Changing a nanobody against CyaY

The target is the bacterial iron-sulfur cluster assembly protein CyaY: MENKEYFARVSELFERVEEKLDEFEDDIDYDPSPDKLMVNFEKSGKKVVINTQRAIKEIWLAGNSRGWHFQFQQEKEIWFANAEQEEFYQCLANLLSENLGQSVSFS

The starting binder is a nanobody, numbered sequentially rather than by an antibody scheme: QLQLVESGGGLVQAGGSMRLSCAASGSISNALMGWHRQAPGKQRELVAAIFGDKIYYDDSVKGRFTISRDNTKNTVYLQMNSLKVEDTAVYYCARKKLTADDVEEYWGQGTQVTVSS

All structures and binding outcomes here are computer predictions, not measurements.

1. Q: Binder F51, in CDR2, rests against target I56, E58, W60 and H69. What happens to predicted binding with F51G? A: It deteriorates, so the starting design remains the incumbent. Glycine keeps no steady contact with the target, which suggests that the aromatic ring supplies useful packing across this patch.

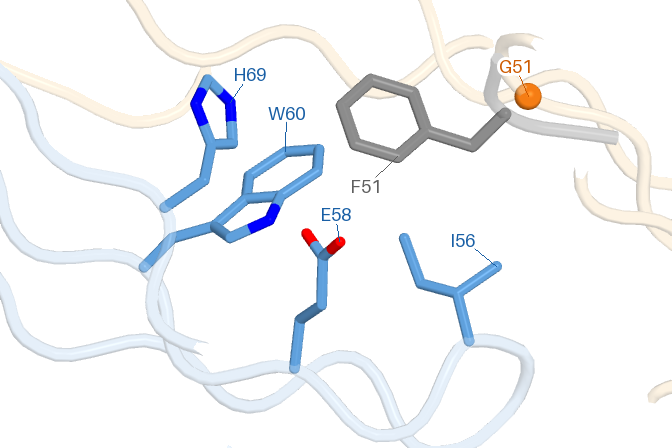
F51G beside target I56, E58, W60 and H69, with the old side chain gray, the new residue orange and the target blue. These views use one predicted model apiece and draw its polar contacts as dashes; only those that persist from model to model count as bonds in the text.

2. Q: Binder F51 covers that same patch, while Y56, also in CDR2, leans on target A55. Does F51N+Y56F sacrifice binding strength? A: Yes, predicted strength falls, and the incumbent stays. Binder F56 still meets A55, but binder N51 only grazes target I56. Loss of the ring at 51 is the likelier cause, given design 1, although the two changes are not separated.

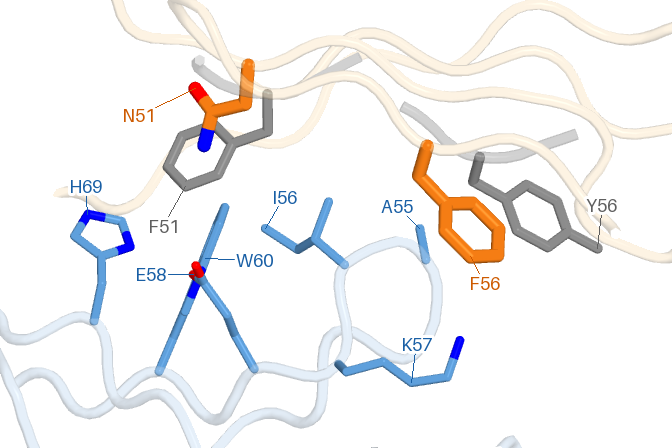
F51N+Y56F with target A55, I56, E58, W60 and H69.

3. Q: Binder Y56 lies against target A55, and D101, in CDR3, hydrogen-bonds to the backbone of target S65. What does Y56I+D101M do to affinity? A: It raises predicted affinity, and this design becomes the incumbent. Binder I56 merely brushes target A55 and I56, and M101 makes only light contact with target V49 and A62. These sparse contacts do not explain the gain, and neither change can claim it alone.

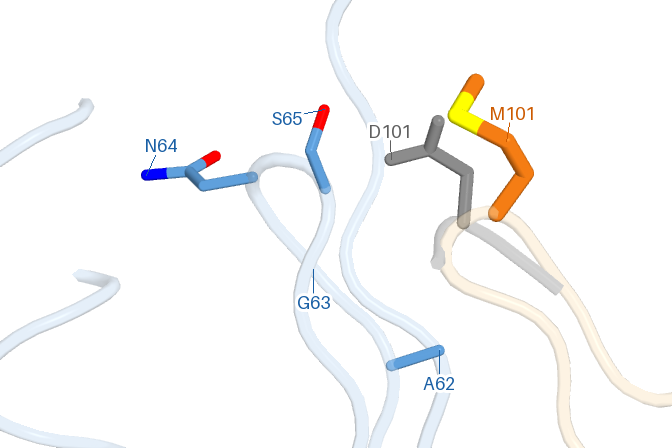
D101M near target A62, G63, N64 and S65.

4. Q: In CDR3, binder K97 skims target W60, while L98 nestles among target W60, A62, G67, W68 and H69. Is K97T+L98M likely to hurt the interaction? A: Yes, the predicted harm is large, and the incumbent stands. T97 and M98 reach the same residues as their predecessors, so the contacts offer little explanation. Flexible methionine may fit less snugly than leucine, or threonine may alter the loop's shape.

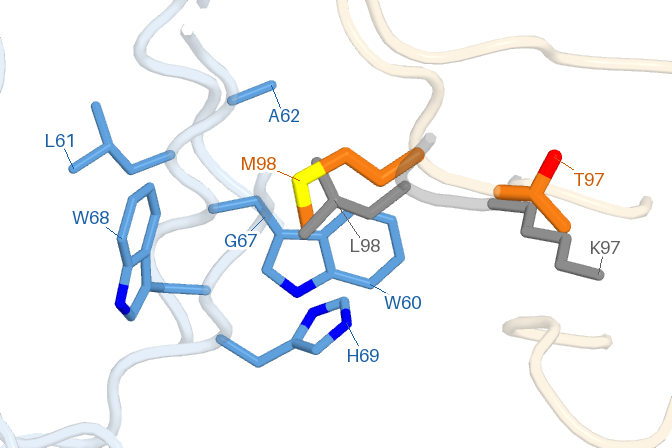
K97T+L98M with target W60, A62, G67, W68 and H69.

5. Q: Binder M101 lightly touches target V49 and A62. Is M101N better, worse or the same as the incumbent for binding? A: About the same in the prediction, so M101 stays. Asparagine hydrogen-bonds to the backbone of target N64 and S65, and binder A100 gains backbone bonds to target G63 and R66. However, binder D102 loses its salt bridge to target K36, so the gains and the loss may cancel.

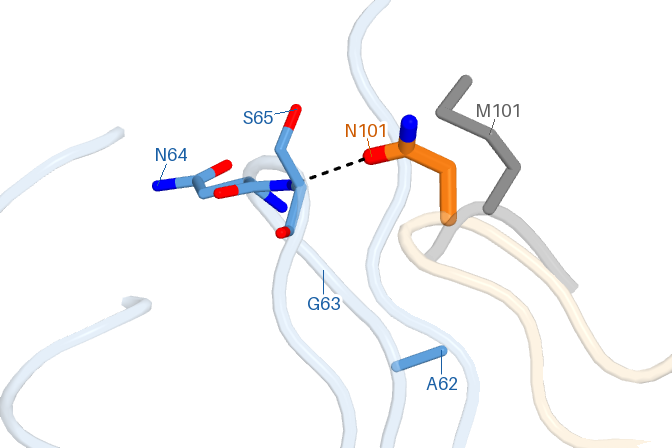
M101N alongside target A62, G63, N64 and S65.

6. Q: Binder A49, in CDR2, just reaches target A55, and F51 sits against target I56, W60 and H69. What happens to binding with A49L+F51W? A: Predicted binding stays about level, and neither change is kept. L49 grazes target A55 and I56. W51 keeps the old ring's partners and adds packing and a hydrogen bond with target E58, while binder framework residue L46 loses its contact with A55. A larger aromatic ring seems tolerable in this pairing, but the added contacts bring no net benefit.

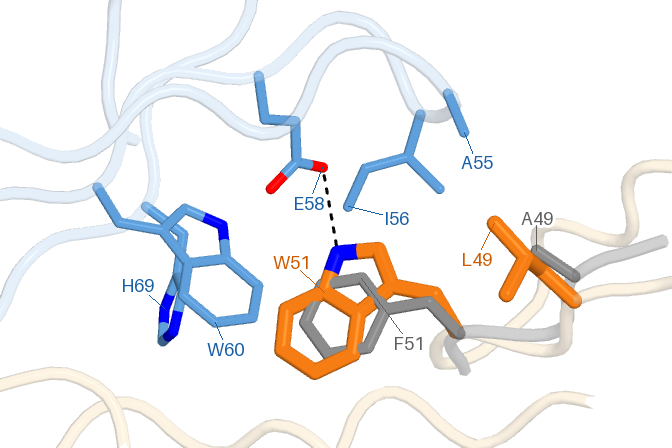
A49L+F51W with target A55, I56, E58, W60 and H69.

7. Q: Binder K54, in CDR2, forms a salt bridge with target E58. Does K54N sacrifice binding strength? A: Yes, computed strength drops, and the incumbent keeps its lysine. The shorter, neutral asparagine loses the bridge and only brushes target I56. A positive charge with enough reach to meet E58 appears to matter here.

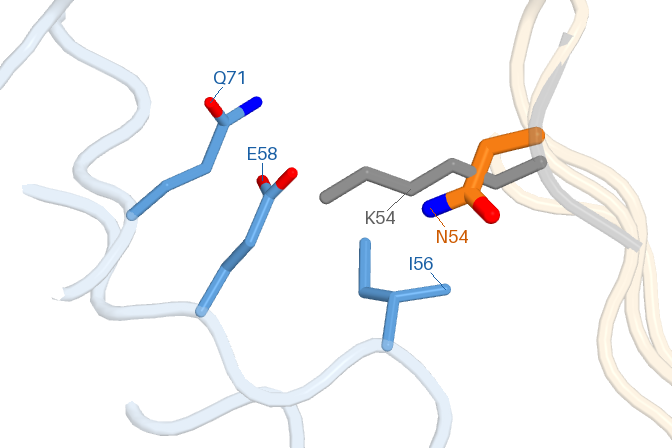
K54N near target I56, E58 and Q71.

8. Q: Binder A100, in CDR3, rests on target S65. What does A100G do to affinity? A: It raises modelled affinity, and G100 joins the incumbent. Its backbone hydrogen-bonds to the backbones of target G63 and S65. Alanine makes backbone bonds here in some earlier designs, so it does not forbid them, but glycine's small size and flexibility probably ease the close approach in this version of the loop.

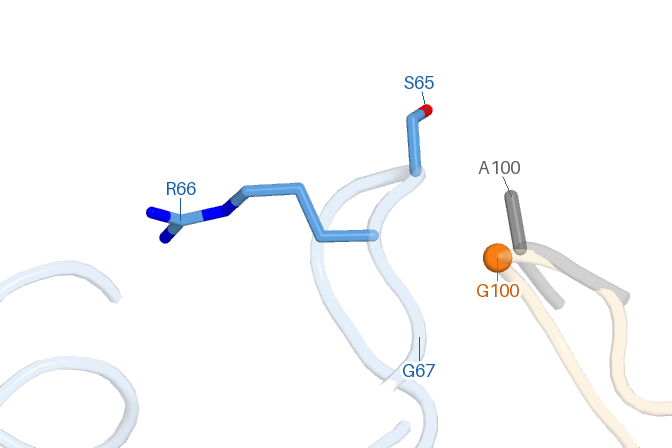
A100G beside target S65, R66 and G67.

9. Q: Binder K54 now pairs with target E58, lies against target I56 and hydrogen-bonds to that residue's backbone. The binder's own I56 also presses on target I56. Is K54R+I56N likely to hurt the interaction? A: No, it is predicted to help, and both changes enter the incumbent. Binder R54 keeps the E58 salt bridge and lies along target I56 and Q71, while N56 retains the packing and hydrogen-bonds to the backbone of target A55. Elsewhere, binder A49 and K96 settle against target A55 and W60 respectively, though F51 loses contact with target I56 and E58, and binder D59 nears the like-charged target E2. Arginine's reach and asparagine's hydrogen bond may both contribute.

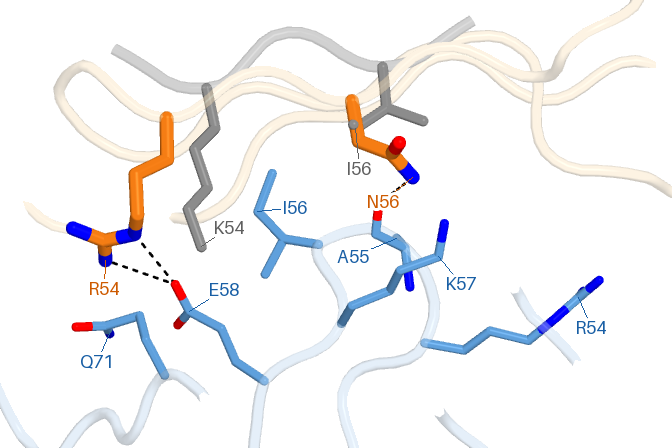
Binder changes K54R+I56N with target A55, I56, E58 and Q71.

10. Q: Binder L98 is tucked against target W60, L61, G67, W68 and H69. Is L98I better, worse or the same for binding? A: Worse, by prediction, so leucine stays. Isoleucine picks up target A62 but loses L61 and W68, and binder D102 loses its hold on target V49 and N51. The two side chains are equal in size and both hydrophobic, so this site probably selects for shape.

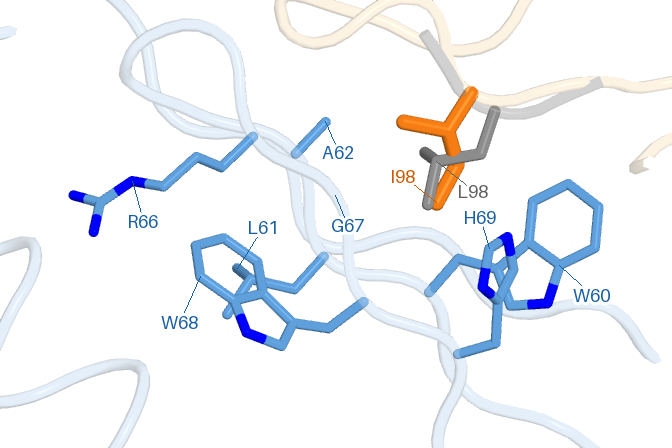
L98I among target W60, L61, A62, G67, W68 and H69.

11. Q: Binder N56 bonds to the backbone of target A55 and touches target I56, while G100 bonds to the backbone at target G63 and S65. What happens to binding with N56Y+G100A? A: Predicted binding deteriorates sharply, and the incumbent holds. Y56 rests on A55 and A100 on S65, with those hydrogen bonds gone. Undoing design 8 probably explains part of the fall, and the bulky tyrosine may add to it, since binder A49 and R54 also lose packing nearby.

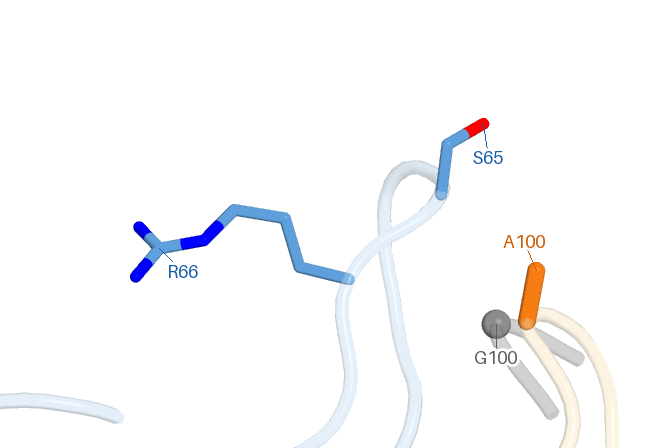
G100A next to target S65 and R66.

12. Q: Binder N56 engages target A55 and I56, and M101 skims target V49 and A62. Does N56F+M101L sacrifice binding strength? A: Yes, expected strength declines, and both changes are dropped. L101 sits more firmly against target K47, V49 and A62. F56 still meets target I56, but its side chain cannot hydrogen-bond to A55, and binder A49 and R54 again lose packing. The losses in CDR2 plausibly outweigh anything leucine adds.

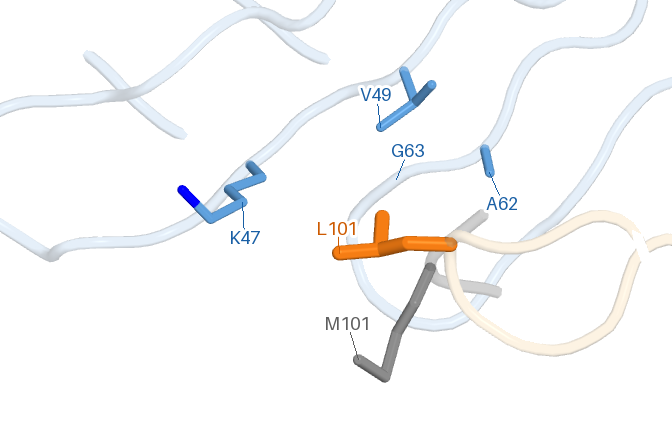
M101L with target K47, V49, A62 and G63.

13. Q: Binder I55, in CDR2, makes only glancing contact with target I56. What does I55Y do to affinity? A: It leaves predicted affinity about where it is, and the incumbent is unchanged. Tyrosine makes the same faint contact, suggesting that this side chain is peripheral. Binder N56 loses its packing on target I56, and binder D102 its hydrogen bond to target N51, without evident cost.

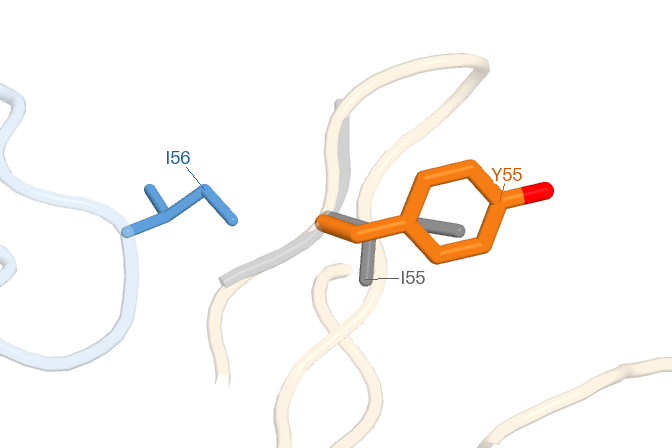
I55Y beside target I56.

14. Q: In CDR3, binder D102 forms a salt bridge with target K36, touches target V49 and hydrogen-bonds to target N51. Its neighbour V103 lies on target N51 and W60. Is D102Q+V103N likely to hurt the interaction? A: Yes, the modelled interaction weakens, so the incumbent remains. Q102 has no lasting target contact, N103 keeps only W60, and binder L98 and G100 lose some of their contacts too. Removing a charge and a hydrophobic side chain together may loosen the whole loop, though the share of each is unknown.

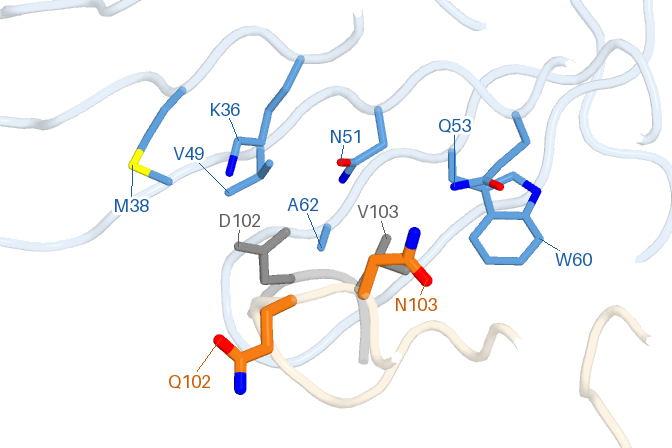
D102Q+V103N with target K36, V49, N51 and W60.

15. Q: Binder N56 contacts target A55 and I56, and L98 fits against target W60, L61, G67, W68 and H69. Is N56Q+L98D better, worse or the same for binding? A: Far worse in the prediction, and neither change survives. Q56 touches the same residues but lacks the backbone hydrogen bond, while D98 retains only W60 and H69. Placing a charge on this largely nonpolar patch is probably costly, and glutamine's extra length may also contribute.

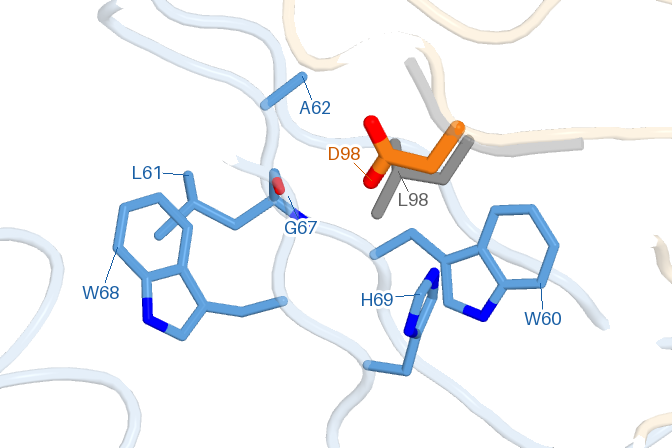
L98D among target W60, L61, G67, W68 and H69.

16. Q: Binder A49 sits against target A55, and F51 against target W60 and H69. What happens to binding with A49E+F51Y? A: Computed binding deteriorates greatly, and the incumbent stays. The binder cannot be placed reliably on the target, so there are no new contacts to interpret. Glutamate may be hard to accommodate at 49, or the tyrosine hydroxyl at 51, but both ideas are conjecture.

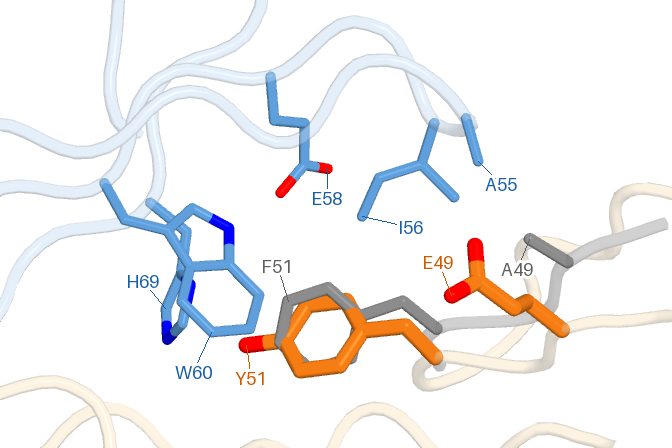
A49E+F51Y with target A55, I56, E58, W60 and H69.

17. Q: Binder K97 only brushes target W60. Does K97R sacrifice binding strength? A: No, predicted strength is roughly preserved, and the incumbent keeps K97. Arginine touches W60 just as lightly, although binder D102 loses its hydrogen bond to target N51. Exchanging one long, positive side chain for another seems to matter little here.

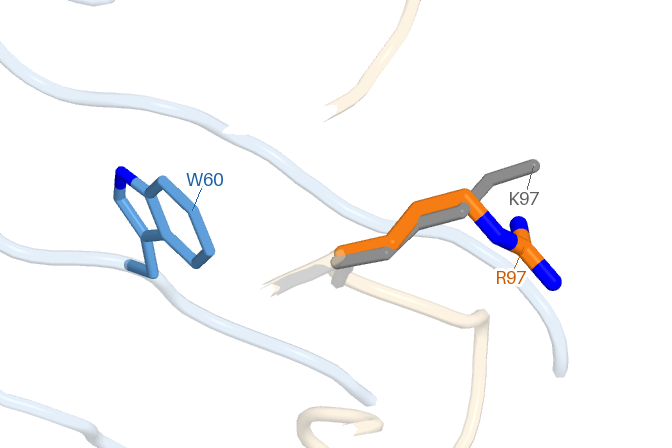
K97R next to target W60.

The best design overall is design 9, which carries K54R+Y56N+A100G+D101M relative to the start. It has a confidently modelled interface and is predicted to bind far better than the starting nanobody.

Its sequence is: QLQLVESGGGLVQAGGSMRLSCAASGSISNALMGWHRQAPGKQRELVAAIFGDRINYDDSVKGRFTISRDNTKNTVYLQMNSLKVEDTAVYYCARKKLTGMDVEEYWGQGTQVTVSS

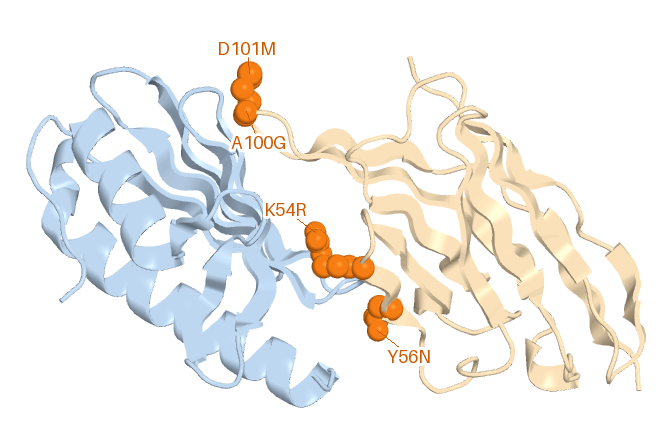
The whole final complex, with the target pale blue, the binder pale orange and the side chains that differ from the start as orange spheres.

The predictions favor a binder that covers the CyaY surface around W60 and H69 with well-fitting hydrophobic side chains: leucine at binder position 98 and an aromatic ring at 51, where phenylalanine suffices. Binder L32, K96 and V103 also pack against target W60.

Around that core, they favor a long, positive side chain at binder 54 to meet target E58, and glycine at 100 to lie close to the target backbone at G63 and S65. Asparagine at binder 56, bonding to the backbone of target A55, and aspartate at 102, facing target K36, also look useful, though the evidence comes from paired changes. Binder positions 55, 97 and 101 each tolerate the single change tried.

The predictions argue against removing the ring at binder 51 or the charge at 54, and against reshaping L98, even to isoleucine. Paired changes further suggest avoiding a negative charge at 49 or 98, a larger replacement for N56, and the joint loss of D102 and V103.